Designing a Minibinder Against a Type 1 Fimbrial Pilin

The starting design was a 93-residue minibinder, made of an N-terminal strand and three helices, set against a pilin subunit of the type 1 fimbriae of Enterobacterales. All structures and changes in binding described here were computed, and none was checked by measurement.

Target sequence: MKNKWNIGFFILSSLLPYAGYANIVYNGSTPINIRGTILPSSCTIAKKSQAQSINLGSYANNTLTAVGKILTTRTLSISLTGCNDGIIGTVVTLTGDQDQDDNTLLALSNPEAEGTVKGLAIQIRDNADNTIPINSQSLQQKLVAGDSNVLTFKLAYKVTKLPVTVGDANSVLYLDLAYQ

Starting binder sequence: GSAVVIANNGPQGAFERLKGLPEEDQEKTIKEYEEDEKRLEKEFEDALDKIEDDEDMDKKIEKVAKKHFRKIMKMQKKYRKRIKKLKKKLAKQ

Computed backbone of the complex, before any changes:
């Protein structure tokens, strides 16, 4: 028995793909010379931004009543100069000792010393209020070419355990930029 | 890189220890502490301003920042000792 439905069947092959239909939008007879210089993206941190002293305030003991309470926010501003034309942004790593009770927070210096506050550490946020864990990268901070870039960070004491003791609350923070 | 120093008398620093002293002693101590803090801050700013933009600038800046941090801690210790003496004097009355 010959099954010769191929006429109707191969007319169904009128569903053949347009495989030979190539849309080449190419001016292909003319070589295109692409020239450019790729420079690393970078900025310079302004001299006065490379070392700063920030006072996070003094607080009475009776205001420090809950774990997770965040005290008055202070800003840290980093001025950037000489950002090249290719700059897109930066990610920032804030480096320091981790708090023993909350390892996302910057620890106080000399945490075991009698004169040092117990039950506090330092929270750091970007300008958009995103928390930046210590020793972690920030979200990208957008930059523009030139001398007018300012990065802003928000620092505050945070209660890590109760009771918060009487003492000094000093710390050291290092900032490193990676440009994009 | 760069360095950021956070140096503070912190929550409940020397001022909390003043509780129970005569109000005149508290006010005098706070005033003198704030004057010393302003002096240290000016010295820090002046020291940074003197640093020239040369190949050693980053090292010089870090040295100034570390010195400033040590001076703050020394000032805090000075006032802790002063308050302790004032409390001993009060207890003898």
């Amino acid at each position: 028995m010959k099954n010769k439905w191929n006429i109707g069947f191969f007319i169904l092959s009128s569903l053949l793909p347009y495989a030979g239909y190539a849309n080449i939008v190419y001016n292909g007879s003319t070589p295109i010379n692409i020239r450019g210089t790729i420079l690393p993206s970078s900025c310079t941190i302004a001299k006065k931004s490379q070392a700063q002293s920030i006072n996070l305030g003094s607080y009475a003991n009776n205001t420090l009543t809950a774990v997770g309470k965040i005290l008055t926010t202070r800003t840290l501003s980093i001025s950037l100069t000489g950002c090249n034309d290719g700059i897109i942004g930066t990610v920032v790593t804030l480096t320091g000792d981790q708090d023993q009770d909350d390892n996302t927070l910057l620890a106080l210096s000399n945490p075991e010393a009698e004169g040092t506050v117990k039950g506090l550490a330092i929270q750091i946020r970007d300008n958009a209020d995103n928390t930046i864990p210590i020793n972690s990268q920030s979200l990208q901070q957008k930059l523009v070419a030139g001398d007018s870039n300012v990065l802003t960070f928000k620092l505050a004491y945070k209660v890590t355990k109760l009771p918060v003791t009487v003492g000094d609350a000093n710390s050291v923070l290092y900032l490193d930029l990676a440009y994009q | 890189g760069s360095a950021v120093v956070i140096a503070n008398n912190g929550p409940q620093g020397a001022f909390e220890r003043l509780k129970g002293l005569p109000e005149e002693d508290q006010e005098k101590t706070i005033k003198e502490y704030e004057e010393d803090e302003k002096r240290l801050e000016k010295e820090f700013e002046d020291a940074l301003d003197k640093i020239e933009d040369d190949e050693d600038m980053d090292k010089k800046i870090e040295k100034v920042a570390k010195k400033h941090f040590r001076k703050i801690m020394k000032m805090q210790k000075k006032y802790r000792k002063r308050i302790k003496k004032l409390k001993k004097k009060l207890a003898k009355q």

The binder's first helix rested on target Tyr59, Asn61 and Val166, and its second ran along the target from Lys47 to Asn55. On the third, Phe69 lay against target Ser109 and Asn170 through Val172, while Arg80 formed a salt bridge with target Asp168. The N-terminal strand made only faint contact. Each round applied substitutions to the best design so far, called the current lead.

Round 1. The model suggested that Ile6→Val did not affect recognition of the target. Ile6 had only grazed target Ile54 and Ser171, whereas valine formed backbone hydrogen bonds with target Gln52 and Ile54. Both side chains are β-branched and suit a strand, which may explain the tie. The starting design remained the lead.

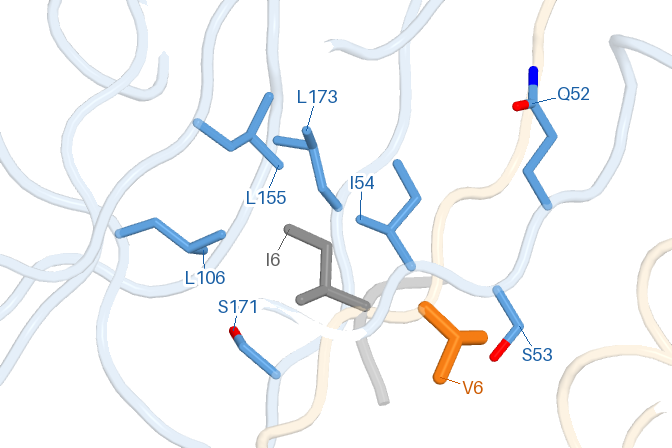
Ile6→Val near target Gln52, Ser53 and Ile54, with the old side chain gray, the new one orange and target residues blue. Only one of the repeated predictions is pictured each time, with dashes for its possible hydrogen bonds; the text follows the consensus of the predictions, so the two can differ.

Round 2. The Ala3→Gln + Val5→Tyr + Phe44→Leu variant was predicted to bind less well and was dropped. Gln3 and Tyr5 gained backbone bonds along target Gln50 to Gln52 and packed against target Tyr174 and Val172, respectively. On helix 2, however, the smaller Leu44 kept target Gln52 but lost Ala51 and Ser53, and binder Leu48 and Met57 lost contacts with target Lys47. Weaker helical contacts may have outweighed the strand's gains.

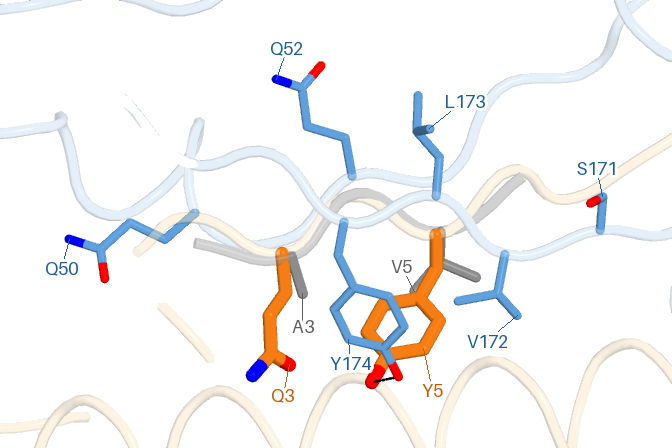
Val5→Tyr and Ala3→Gln near target Gln50, Gln52, Val172 and Tyr174.

Round 3. The modelled interaction between the target and the Ile6→Trp + Gln12→Leu + Ile61→Asn variant suffered greatly, and the lead stood. The variant put a bulky ring on the strand, removed the polar group from a residue lying on target Tyr59, and made polar a side chain that had packed on target Gln50 and Ala51. No reliable pose emerged, so the contacts could not identify a cause.

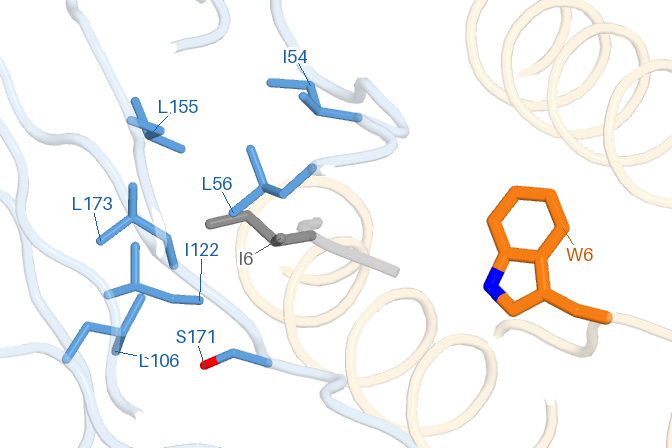
Ile6→Trp, with the variant laid onto the earlier pose, near target Ile54, Leu56, Ile122 and Leu155.

Round 4. With Ser2→Asp + Ala3→Ile + Pro11→Leu, the predicted complex seemed far more loosely bound, and the variant was discarded. The binder adopted a different pose. Residues 2 and 3, formerly near target Gln50, now lay further along the target, where Asp2 bonded to Asn55 and Ile3 packed on Leu56, Ile122 and Leu155. In the loop, Leu11 made no steady contact. The hydrophobic patch may have drawn the strand out of register.

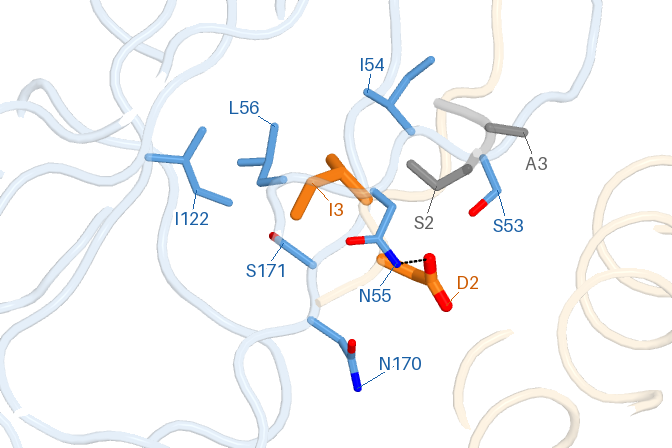
Ala3→Ile and Ser2→Asp, with the old binder laid onto the new pose, near target Asn55, Leu56, Ile122 and Ser171.

Round 5. It seemed that Glu41→Ser was inconsequential for predicted binding, so the lead was unchanged. This helix 2 glutamate had merely brushed target Ser53, and the shorter serine made no steady contact. The position apparently contributed little.

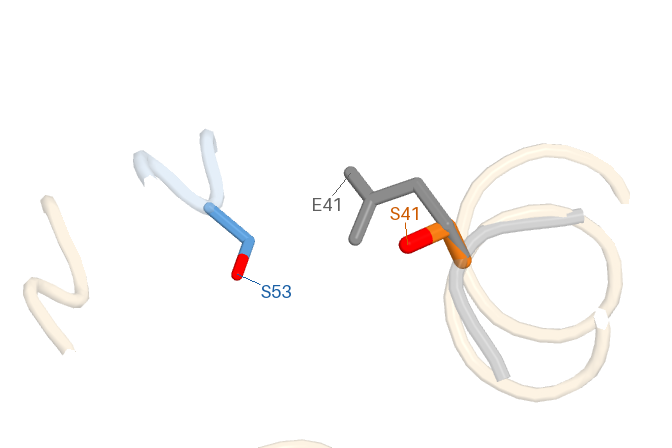
Glu41→Ser near target Ser53.

Round 6. Calculations on Leu48→Tyr suggested essentially unchanged binding, and it was not adopted. Tyrosine kept leucine's contacts with target Lys47 and Ala51 and added hydrogen bonds to their backbone. Elsewhere on helix 2, Glu37 lost target Asn55, and Phe44 lost target Gln52 and Ser53. Gains and losses may have cancelled.

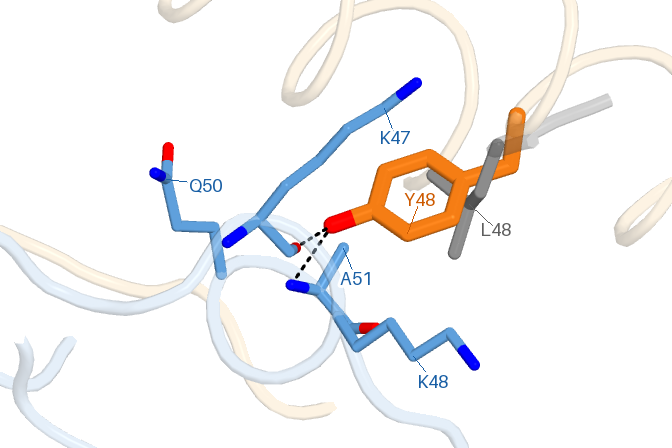
Leu48→Tyr near target Lys47 and Ala51.

Round 7. The model indicated that Ala65→Lys severely hindered recognition, and the lead was kept. This helix 3 alanine had lightly touched target Ala51. Lysine found no steady partner, the pose shifted, and binder Gly13, Glu37 and Met57 each lost a target contact. A long, charged side chain probably could not fit where a methyl group had sufficed.

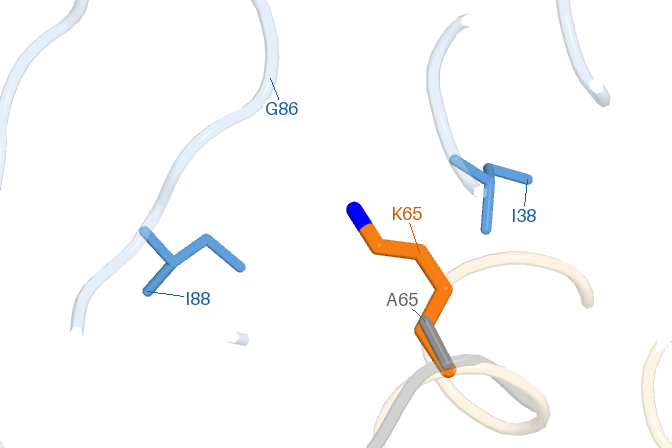
Ala65→Lys, with the old binder laid onto the new pose, shown with target Ile38, Gly86 and Ile88.

Round 8. The Ile6→Ala + Ala7→Val + Phe44→Trp variant was expected to bind about as well as the lead and did not replace it. Ala6 made the backbone bonds seen with Val6, and Val7 packed on target Leu56, Ile122 and Ser171, which alanine had not done. Trp44 held target Ala51 and Gln52 but lost Ser53. Hydrogen bonds from binder Gly13, Glu37 and His68 also disappeared, perhaps offsetting the strand's gains.

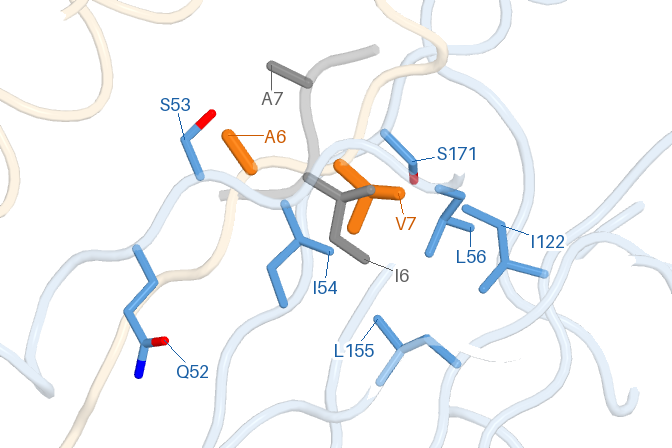
Ala7→Val and Ile6→Ala near target Gln52, Ile54, Leu56 and Ile122.

Round 9. The predicted interaction with the Ala3→Trp + Val4→Phe + Ala7→Ile variant benefited, and it became the current lead. Three faint contacts became firm ones. Trp3 packed on target Ile45, Gln50 and Leu175, Phe4 on target Val172 and Tyr174, and Ile7 on target Leu56, Ile122, Leu155 and Ser171. All three also formed backbone bonds, pairing the binder strand with target segments on both sides. Burial of hydrophobic surface plausibly secured this pairing, although no single substitution could be credited.

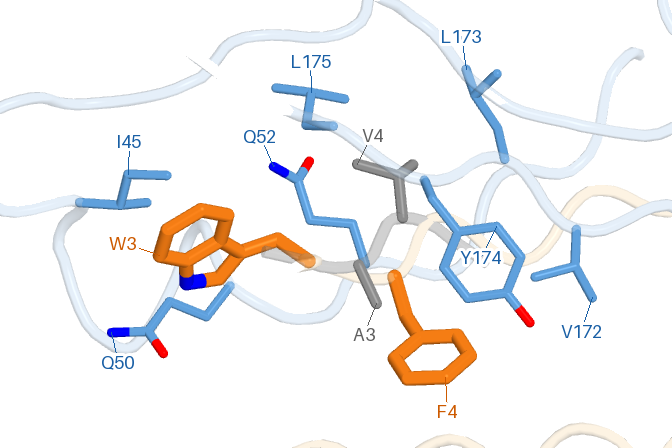
Ala3→Trp and Val4→Phe near target Ile45, Gln50, Val172, Tyr174 and Leu175.

Round 10. With Gly1→Arg, the modelled complex seemed more loosely bound, and glycine was retained. Like glycine, the N-terminal arginine only skimmed target Leu175 and Asp176, and it formed no salt bridge. At the strand's other end, Asn8 and Asn9 lost hydrogen bonds to target Ile54, Tyr157 and Tyr59. The local contacts did not explain this distant effect.

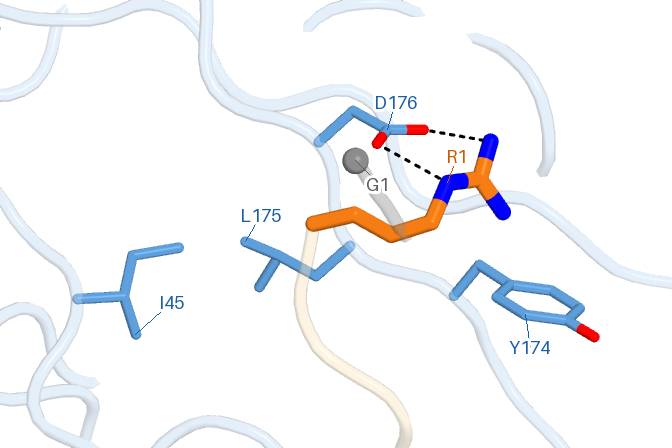
Gly1→Arg near target Ile45, Leu175 and Asp176.

Round 11. In the model, Asn9→Val + Gly10→Asn + Glu37→Lys appeared highly unfavorable to binding and was rejected. Asn9, in the loop after the strand, had hydrogen-bonded to target Tyr59, Tyr157, Gly167 and Ala169. Valine packed on target Leu56, Tyr157 and Ala169 but kept none of those bonds. Positions 10 and 37 made little contact before or after, so the lost polar network was a likely, though unisolated, cause.

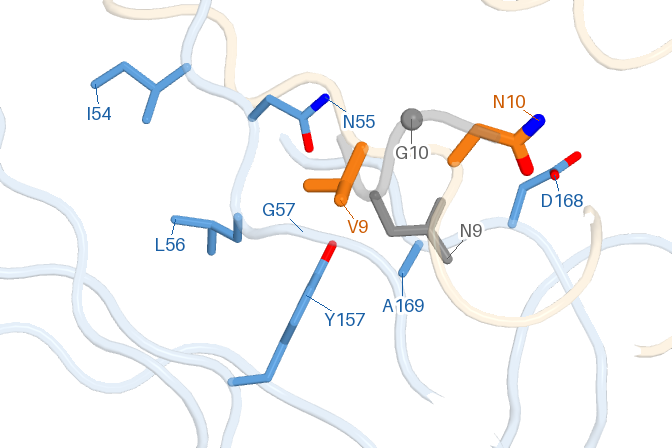
Asn9→Val and Gly10→Asn near target Asn55, Leu56, Tyr157 and Ala169.

Round 12. Evaluation of Ile6→Gln + Asn9→Glu + Phe69→His predicted much poorer binding, so the lead stood. Gln6 preserved isoleucine's contacts, while His69 bonded to target Ser109 but stopped packing on Asn170. Glu9 lost asparagine's hydrogen bonds and placed a negative charge beside target Asp168. Repulsion may have compounded the loss of the network.

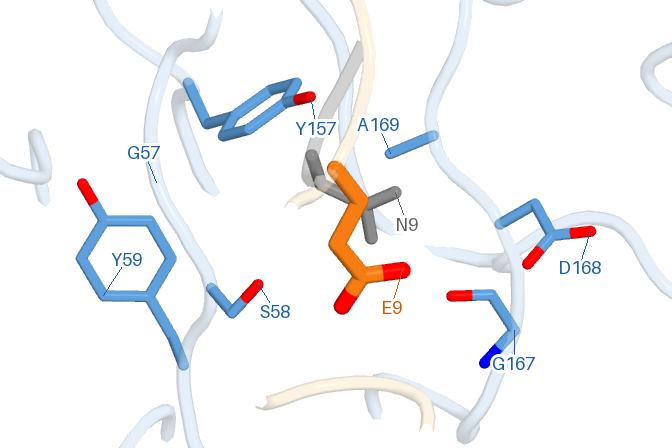
Asn9→Glu near target Tyr59, Tyr157, Asp168 and Ala169.

Round 13. The model suggested that Ile6→Leu + Arg17→Glu + Asp58→Asn hindered recognition, and the variant was set aside. Leu6 kept its backbone bonds and added packing on target Val172, while position 58 stayed marginal. Glu17 gave up arginine's packing on target Val166, and binder Asn9 lost its bond to target Tyr59. The charge reversal near target Asp168 might have contributed, but it was not tested alone.

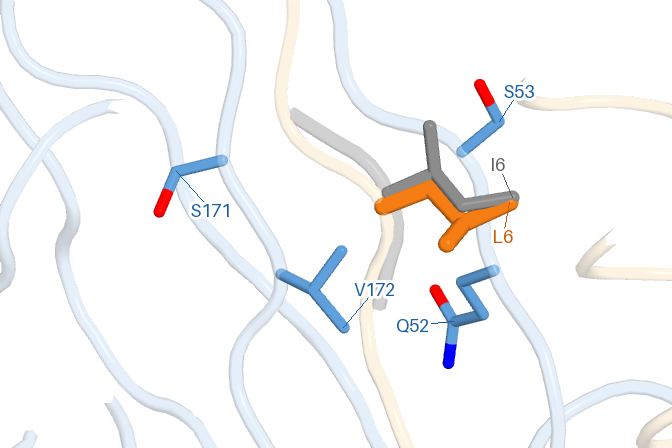
Ile6→Leu near target Gln52, Ser53 and Val172.

Round 14. The Trp3→Ala variant was predicted to bind better and became the current lead. Alanine gave up packing on target Ile45 and Leu175 but kept the contact with Gln50 and the backbone bond to Leu175. Binder Ile61 regained target Ala51. Tryptophan had thus been unnecessary for the gain in round 9, and its bulk may have kept helix 3 from settling.

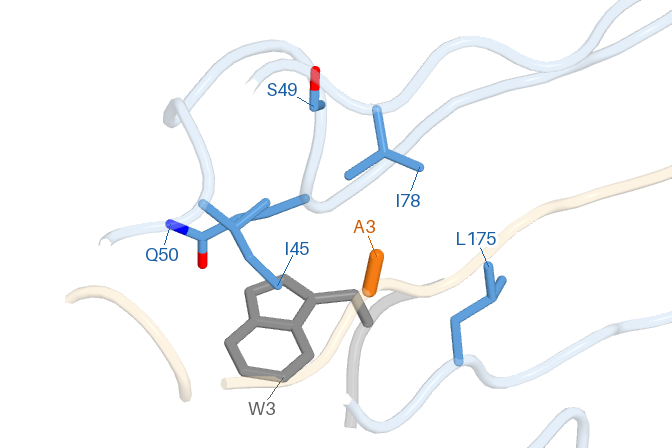
Trp3→Ala near target Ile45, Gln50 and Leu175.

Round 15. The computed interaction with the Glu16→Ile + Phe69→Tyr + Gln76→Arg variant suffered heavily, and the lead was kept. Arg76 gained a salt bridge with target Asp168, but Ile16 lost glutamate's hydrogen bond to the backbone of target Asn61. Tyr69 bonded to target Ser109 yet packed only on Val172. Binder Asn8, Asn9 and Gln12 also lost hydrogen bonds. The new polar contacts apparently could not compensate.

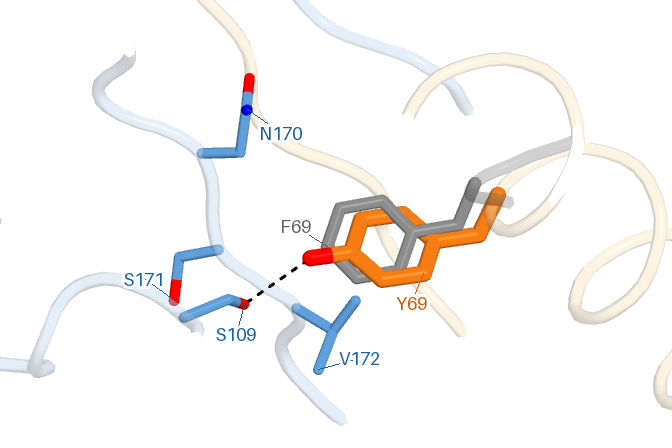
Phe69→Tyr near target Ser109, Asn170, Ser171 and Val172.

Round 16. With Asn8→Val, the predicted complex seemed more loosely bound, so asparagine stayed. At the strand's end, Asn8 had hydrogen-bonded to target Ile54, Leu56 and Tyr157. Valine instead packed on target Leu56, Ile122 and Ser171, the site Ile7 had occupied, while binder Val5 and Ile6 lost packing. A second hydrophobic residue may have competed for that site and shifted the strand's register.

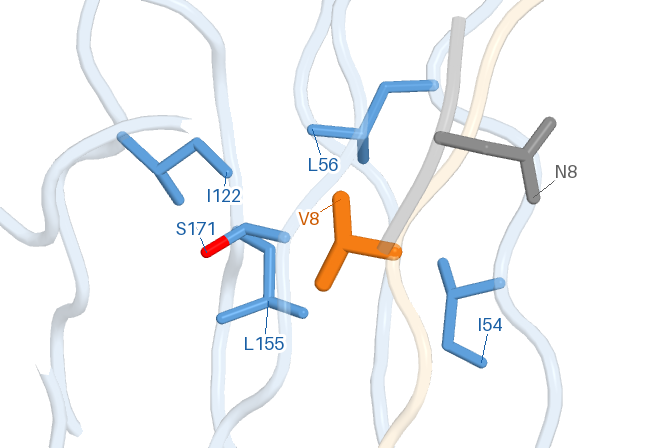
Asn8→Val, with the old binder laid onto the new pose, near target Leu56, Ile122 and Ser171.

Round 17. It seemed that Phe4→Leu made little difference to predicted binding, and phenylalanine was retained. Leucine preserved the backbone bonds to target Gln50 and Gln52 and the packing on Tyr174, and also reached Val172. An aromatic ring was apparently not essential here.

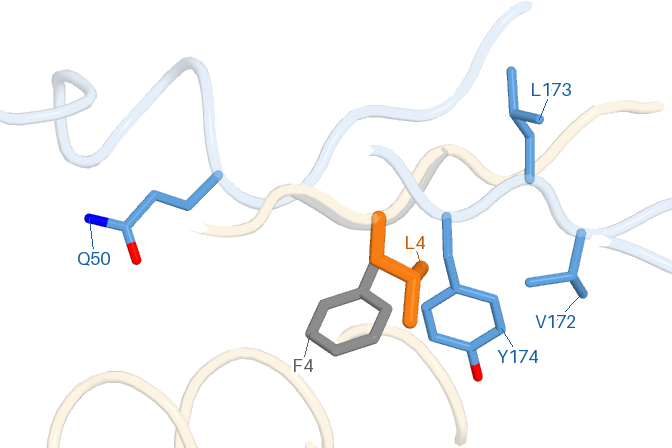
Phe4→Leu near target Gln50, Val172 and Tyr174.

The best design overall came from round 14. It differed from the start only by Val4→Phe + Ala7→Ile, yet its predicted binding was far better, and its interface was modelled with confidence.

Final binder sequence: GSAFVIINNGPQGAFERLKGLPEEDQEKTIKEYEEDEKRLEKEFEDALDKIEDDEDMDKKIEKVAKKHFRKIMKMQKKYRKRIKKLKKKLAKQ

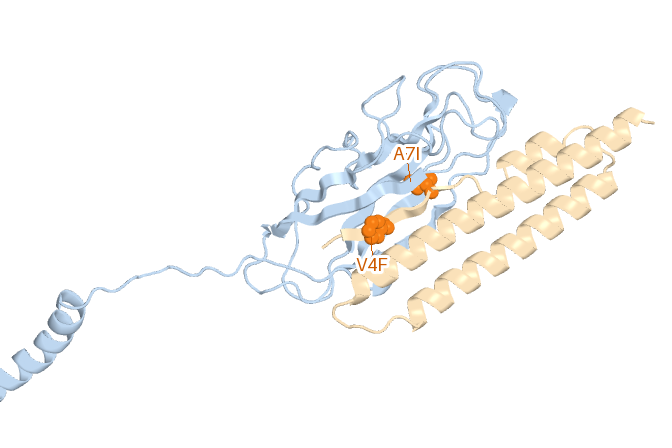
The final complex, with the target pale blue, the binder pale orange and the side chains that differ from the start as orange spheres.

For this target, the predictions favored a binder strand paired by backbone bonds with target Gln50 to Leu56 on one side and Ser171 to Leu177 on the other. Along that strand, they favored alanine over tryptophan at position 3, phenylalanine or leucine at 4 against target Tyr174, and isoleucine at 7 against target Leu56, Ile122 and Leu155. Position 6 bonded mainly through its backbone and tolerated valine. Asparagines at 8 and 9 supplied hydrogen bonds at the strand's exit. On the helices, the best model retained Glu16 at target Asn61, Phe44 at target Ala51 and Gln52, Phe69 across target Asn170 to Val172, and Arg17 and Arg80 beside target Asp168.

The predictions disfavored arginine at binder position 1, valine at 8 and lysine at 65. Less certainly, since these changes came in combinations, they argued against replacing Asn9, adding negative charge near target Asp168, or putting a more polar ring at position 69.